# Mutating a nanobody against an alphaproteobacterial endonuclease domain-containing protein

Target sequence: MYEFAKAMRNDPTDAEYRLWYHLSNRQLLNHKFRRQHPIPPYIVDFCCIEKKIIIELDGGQHAEDGHAIYDKKRDEFLKNAGYDVIRFWNQEVMKNIDSVIETILYKLEHKY

Starting nanobody: QVQLVESGGGPVEAGGSLRLSCAASGRNVRNMTLAWFRQAPGKEREFLSVLSWILGSTSIADSVKGRFTMSRDPAKITVYLQMNGLKPEDTAVYYCAASAYTGLFRLDKEEKYDDWGQGTQVTVSS

A model of the two together, with the target as the first chain:
């Protein structure tokens, strides 16, 4: 099977880059985030291990095609492993980054 | 994964008020977004309101702005729809829905919601 269709659907790198710009270098309340972090059998978009917070970004167009990005099985696994999962559209990150950051900050301050 | 149970529907006279409740349970519900939709007979499901659980902020459809208000009770993991000034055209089955997305951005489409309640009937007499 030809991989070009997968590459065309996986162009969320702009949203991942934009969010990473704000998460990296302990910028948010001195917490370390990791990008593309393995929690086998999955790889999550962003993770703060110390707070057990996972941030997932979903392709808005693909989700709108009735292809729910996940995948309740993935989310159930991550929650069973003790993580809180918060999820944003790529378009939300690109167009409403301040709201996304506010939500993450609130979660970091009130995770317990 | 998430279970949603609506209540509070019933008959009401035009001009009256009702408060609908949606009790939510399940994992990660506090990181989710909860919404109210309605479906009148023979019509498509209509978005009414959405609430981000984390921030408690809401957005409401223009068609019901000023009459309907969405809120939450964090202690009970419950959201509410306060409906005032009810009209016969508000007669519908009202549904609570939950989305895995944490924010409010563009969640006015039913396809964004993975979990739905059974619905509660609201009937507004003239």

The site on this endonuclease domain-containing protein comprised a strand, Asp84 to Trp89, neighboring Asp58, and helical residues including Lys79, Glu92, Glu102, Tyr106 and Lys107. Numbering is sequential along each chain and follows no antibody scheme. All structures and binding outcomes here were computed, not measured. Each trial mutated the template, meaning the best design so far.

## Trial 1: L55V

When L55V was modeled, the stability of the complex was essentially unaffected. In CDR2, Leu55 lay against target Glu102 and Tyr106. The shorter valine kept target Tyr106 and met Thr103 instead of Glu102, apparently an even trade. The template kept leucine.

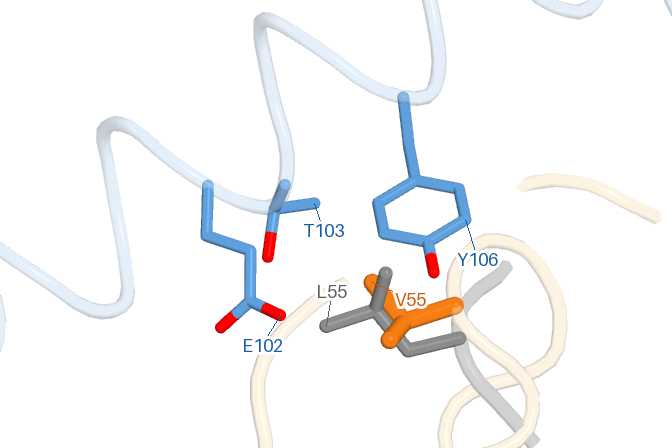
L55V, with the old side chain in gray, the new one in orange, and target Glu102, Thr103 and Tyr106 in blue. The close-ups each come from a single predicted structure, whose polar contacts are dashed; a bond that most other predictions lack is treated as absent in the text.

## Trial 2: N31V

N31V probably left the nanobody binding less tightly, going by the prediction, and was dropped. Asn31 in CDR1 touched target Ile86 and hydrogen-bonded to target Lys107. Valine's side chain cannot make that bond, which may be why the variant could not be placed reliably.

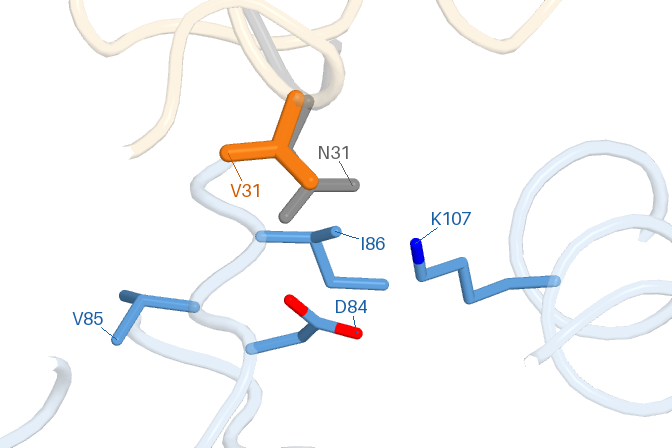
N31V laid onto the earlier pose, with target Asp84, Val85, Ile86 and Lys107.

## Trial 3: S57R and A100Q

The model suggested that S57R with A100Q raised affinity, and both entered the template. In CDR2, Ser57 had no consistent partner, whereas the long, positive arginine formed a salt bridge with target Glu102. In CDR3, Ala100 only grazed target Arg87, while glutamine rested against target His62. Either mutation could account for the gain.

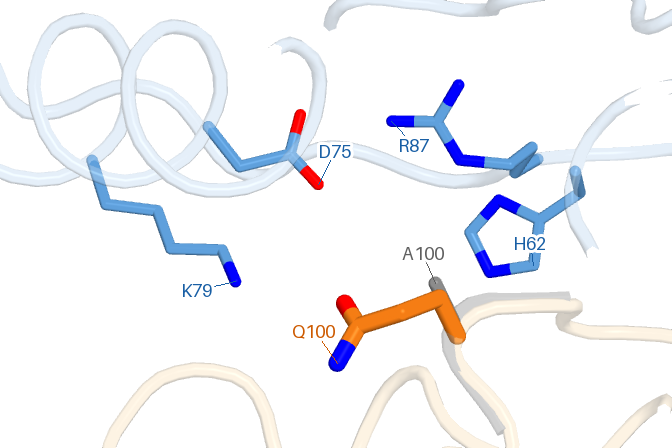
A100Q with target His62, Asp75, Lys79 and Arg87.

## Trial 4: Y101T

Modeling Y101T destabilized the complex severely, so tyrosine stayed. Tyr101 in CDR3 hydrogen-bonded to target Asp58 and nestled against target Arg87, Phe88 and Trp89. Threonine was presumably too small to span that surface, and no convincing binding mode emerged.

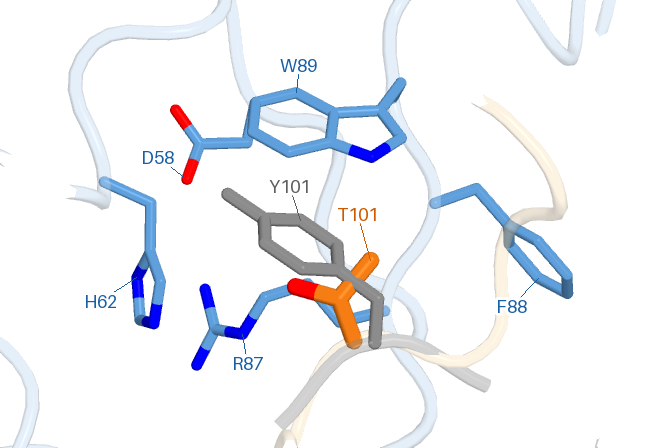
Y101T laid onto the earlier pose, with target Asp58, Arg87, Phe88 and Trp89.

## Trial 5: N28F and F105R

Together, N28F and F105R were predicted to leave binding far weaker, and neither was kept. Asn28 in CDR1 had touched target Lys79 and hydrogen-bonded to the backbone of target Val85. Phe105 in CDR3 had lain across target Trp89, Gln91, Glu92 and Lys95. Losing the asparagine's bond or putting arginine near a lysine could each have hurt, but the variant's placement was uncertain and the effects could not be separated.

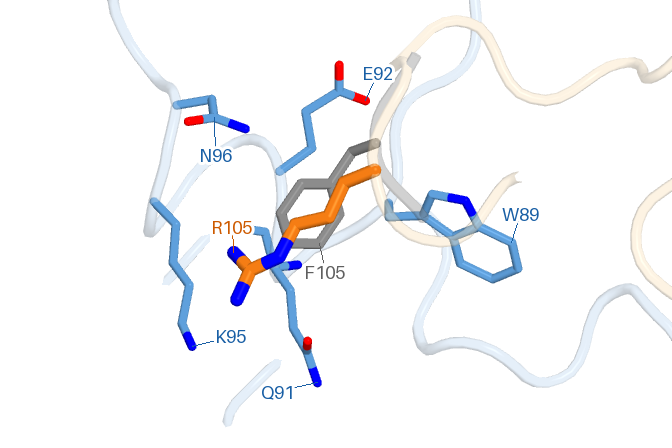
F105R laid onto the earlier pose, with target Trp89, Gln91, Glu92 and Lys95.

## Trial 6: I54Q

The model put affinity much lower with I54Q, so isoleucine stayed. Ile54 in CDR2 sat against Thr103 and Tyr106 on a target helix. Glutamine gave no dependable arrangement of the complex, and the contacts did not explain so large a loss.

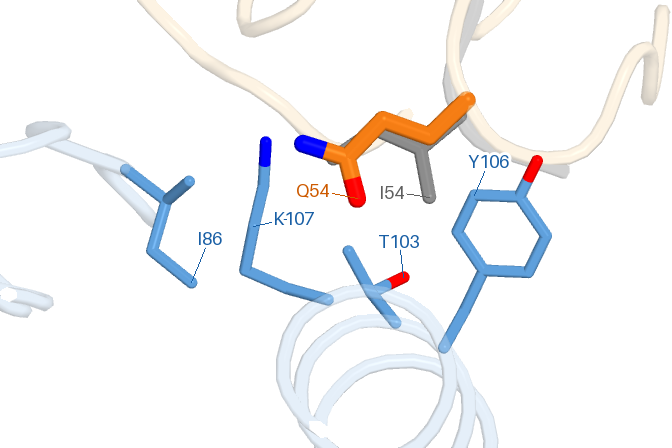
I54Q with target Ile86, Thr103, Tyr106 and Lys107.

## Trial 7: T102V

When T102V was modeled, the complex was stabilized, and valine joined the template. Thr102 in CDR3 touched target Ile86 and Phe88 and paired backbone to backbone with target Arg87. Valine kept the pairing and the Phe88 contact, though it lost the Ile86 contact and the hydroxyl's bond to the Arg87 backbone. A nonpolar group may have better suited the aromatic neighbor. Elsewhere, binder Asn31 gained a hydrogen bond to the backbone of target Val85, and the backbone of binder Leu104 bonded to target Glu92.

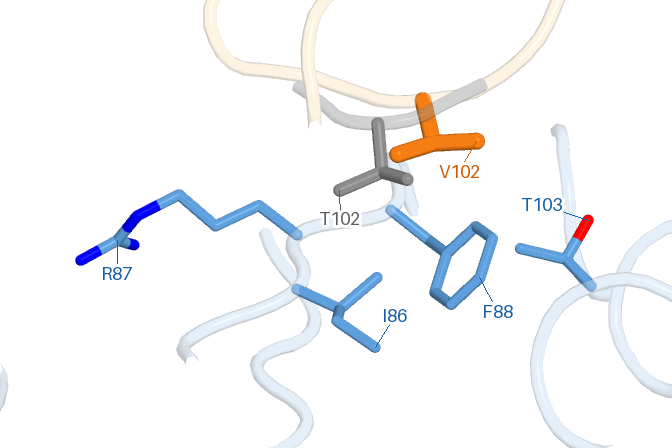
T102V with target Ile86, Arg87, Phe88 and Thr103.

## Trial 8: R106G

R106G probably tightened binding, according to the prediction, and was carried forward. Neither residue at this CDR3 position held a lasting contact with the target, so the contacts offered no explanation. Glycine may have let the loop settle more comfortably.

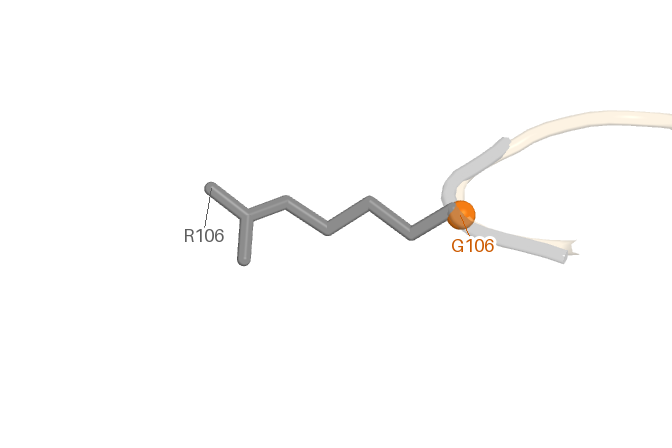
R106G, with no target residue close enough to draw.

## Trial 9: G103P

The model suggested that G103P left affinity far lower, and it was discarded. Gly103 in CDR3 only brushed target Glu92, yet the proline variant had no trustworthy placement. The loop may need glycine's small size or backbone freedom here.

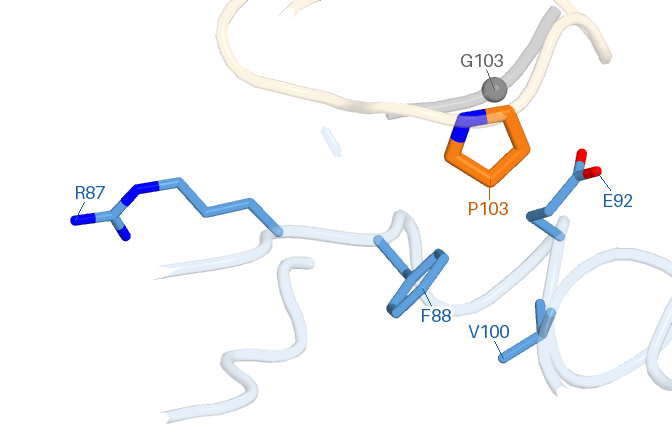
G103P with target Arg87, Phe88, Glu92 and Val100.

## Trial 10: G103L

With G103L, the modeled complex was less stable, so glycine remained. Where glycine had skimmed target Glu92, leucine pressed against target Phe88, Glu92, Ser99 and Val100. However, binder Leu55 lost its hold on target Thr103 and Tyr106, suggesting that the added bulk disturbed the fit elsewhere.

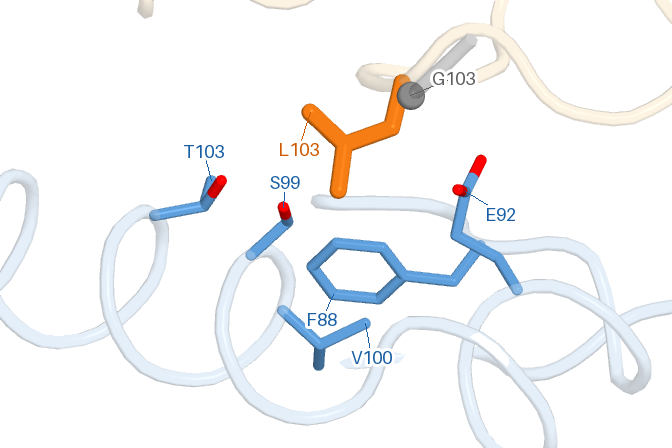
G103L with target Phe88, Glu92, Ser99 and Val100.

## Trial 11: G103M

G103M was predicted to loosen binding and was not kept. Methionine reached target Trp89, and binder Leu104 gained packing against target Glu92, Asn96 and Ser99, but binder Arg57 lost a hydrogen bond to that serine. Again, replacing glycine seemed to come at CDR2's expense.

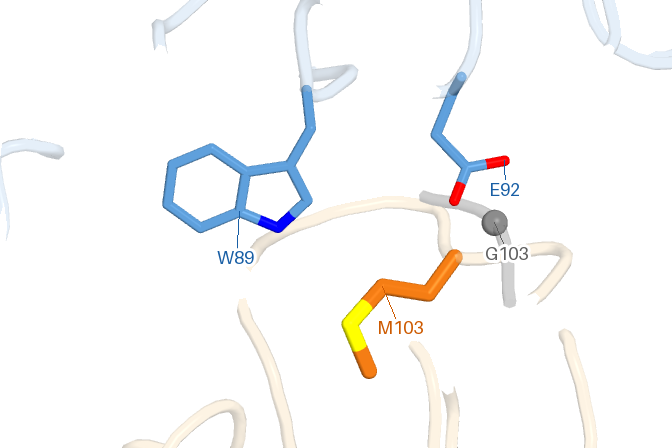
G103M with target Trp89 and Glu92.

## Trial 12: R27T

The model suggested that R27T left affinity about where it was, and arginine stayed. Threonine preserved this CDR1 position's contact with target Lys79 but gave up the salt bridge to target Glu76. Binder Asn28 also lost its bond to target Val85. Apparently these links contributed little overall.

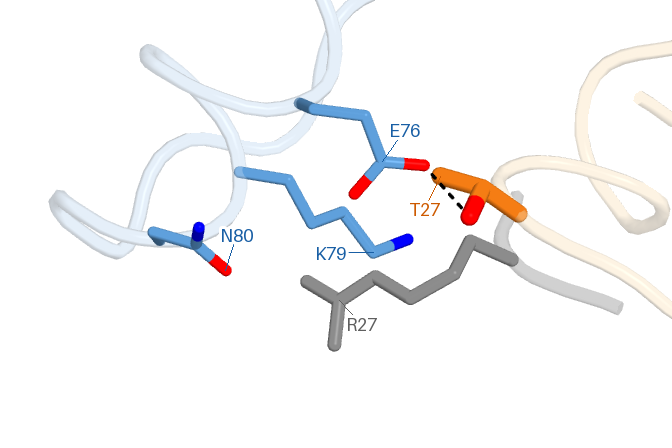
R27T with target Glu76, Lys79 and Asn80.

## Trial 13: V102T and K112N

When V102T and K112N were modeled together, the complex was destabilized, and both were dropped. Threonine kept the backbone pairing with target Arg87 and regained target Ile86. In CDR3, Lys112 had leaned on target Trp89, which the shorter asparagine hardly reached. Trial 7 suggested that restoring threonine cost something, while the share due to K112N remained unknown.

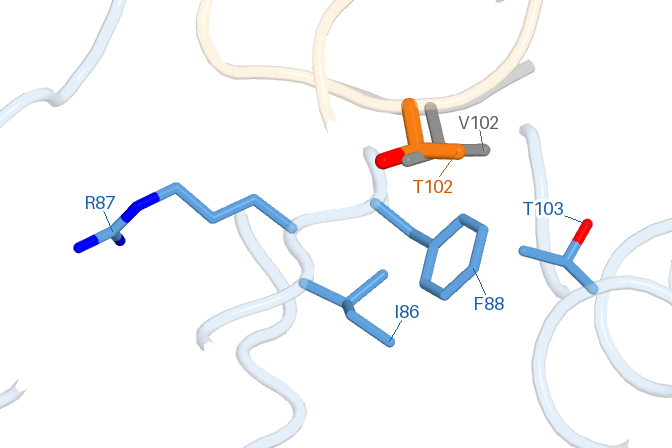
V102T with target Ile86, Arg87, Phe88 and Thr103.

## Trial 14: Y101W

By the prediction, Y101W probably weakened binding, so the template was unchanged. Tryptophan covered the same target residues as tyrosine but lost the hydrogen bond to target Asp58. Although binder Gln100 gained a bond to target Arg87, tyrosine's size and hydroxyl seemed the better match.

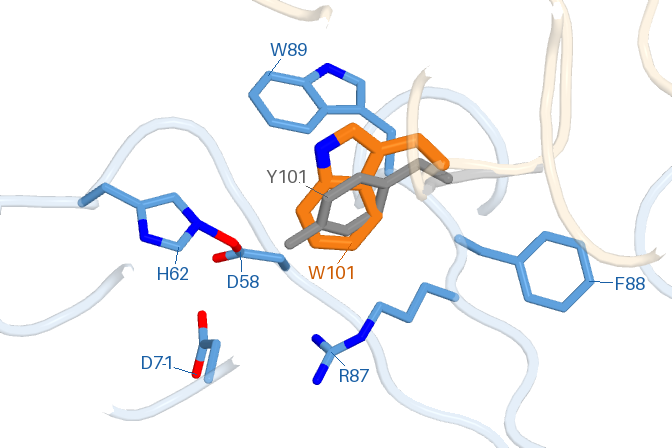
Y101W with target Asp58, Arg87, Phe88 and Trp89.

## Trial 15: L107M

The model indicated higher affinity with L107M, which entered the template. Both side chains at this CDR3 position made only glancing contact with target Trp89, and binder Asn28 lost its bond to target Val85. Nothing in those contacts accounted for the gain.

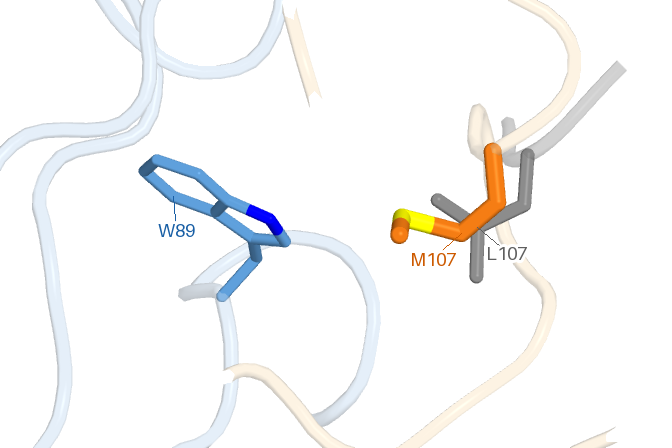
L107M with target Trp89.

## Trial 16: I54W and F105Q

Modeling I54W with F105Q destabilized the complex, and neither was adopted. Tryptophan kept isoleucine's contacts with target Thr103, Tyr106 and Lys107 and added target Tyr112, while binder Leu55 shifted from target Thr103 to Ser99. Glutamine retained phenylalanine's partners, target Gln91, Glu92 and Lys95. Crowding in CDR2 or loss of the CDR3 ring could have been responsible.

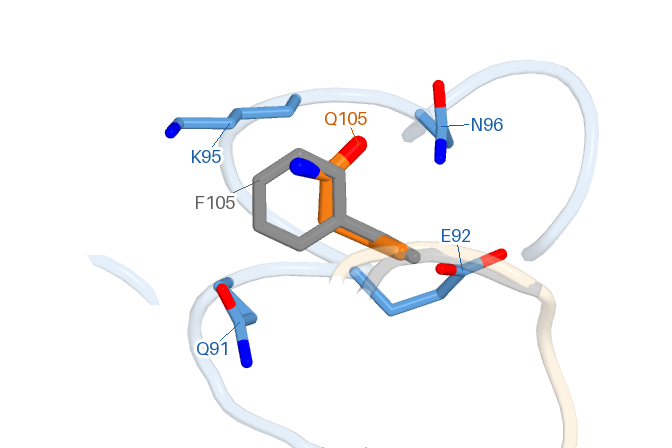
F105Q with target Trp89, Gln91, Glu92 and Lys95.

## Trial 17: I54E

I54E was predicted to leave binding about as tight, and the template kept isoleucine. Glutamate lost target Thr103 but stayed against target Tyr106 and Lys107, forming a salt bridge with the lysine. Binder Asn28 also regained its bond to target Val85. The charge pair may have offset lost hydrophobic contact, as neutral glutamine could not.

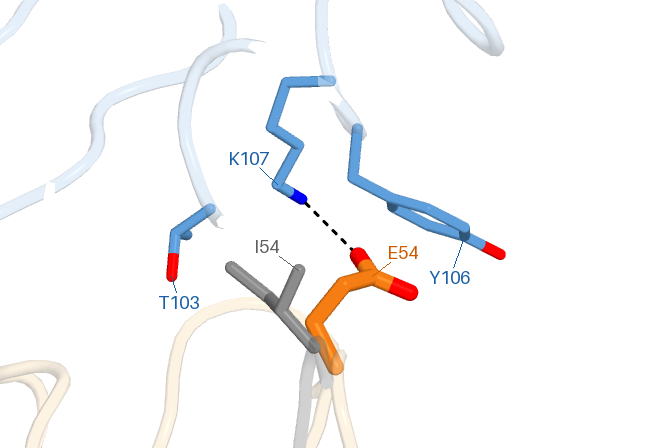
I54E with target Thr103, Tyr106 and Lys107.

## The final design and what the target wants

The best design carried S57R, A100Q, T102V, R106G and L107M. Its predicted binding was far better than the starting nanobody's, and its interface was modeled with confidence.

Final sequence: QVQLVESGGGPVEAGGSLRLSCAASGRNVRNMTLAWFRQAPGKEREFLSVLSWILGRTSIADSVKGRFTMSRDPAKITVYLQMNGLKPEDTAVYYCAASQYVGLFGMDKEEKYDDWGQGTQVTVSS

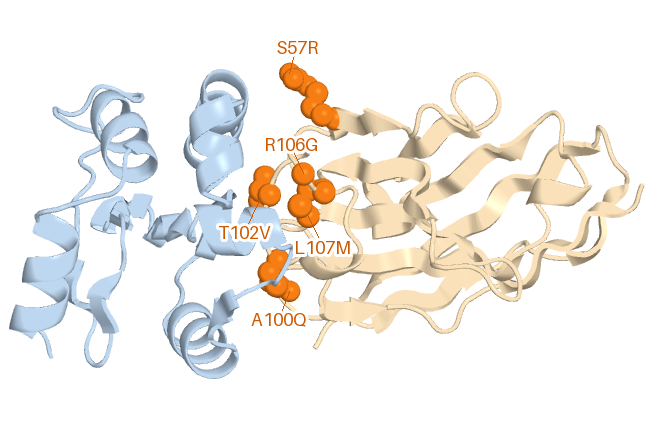
The final complex, with the target pale blue, the nanobody pale orange, and side chains that differ from the start as orange spheres.

The predictions favored a CDR3 anchored on the target strand. Binder position 101 did best with tyrosine, its ring against target Arg87 to Trp89 and its hydroxyl available to target Asp58. Next to it, the binder favored nonpolar Val102 and then Gly103, where every replacement tried did worse. Binder Gly106 and Met107 helped without a clear contact. Binder Phe105 and Lys112 also lined the interface, though neither was mutated alone.

On the target helix, the predictions favored isoleucine or charge-paired glutamate at binder position 54, and leucine or valine at 55. Binder Arg57, facing target Glu102, was favored together with binder Gln100. In CDR1, hydrogen-bonding Asn31 appeared to matter more than Arg27's salt bridge. The modeled outcomes argued against valine at 31, glutamine at 54, threonine or tryptophan at 101, and adding bulk at 103 merely to gain contacts.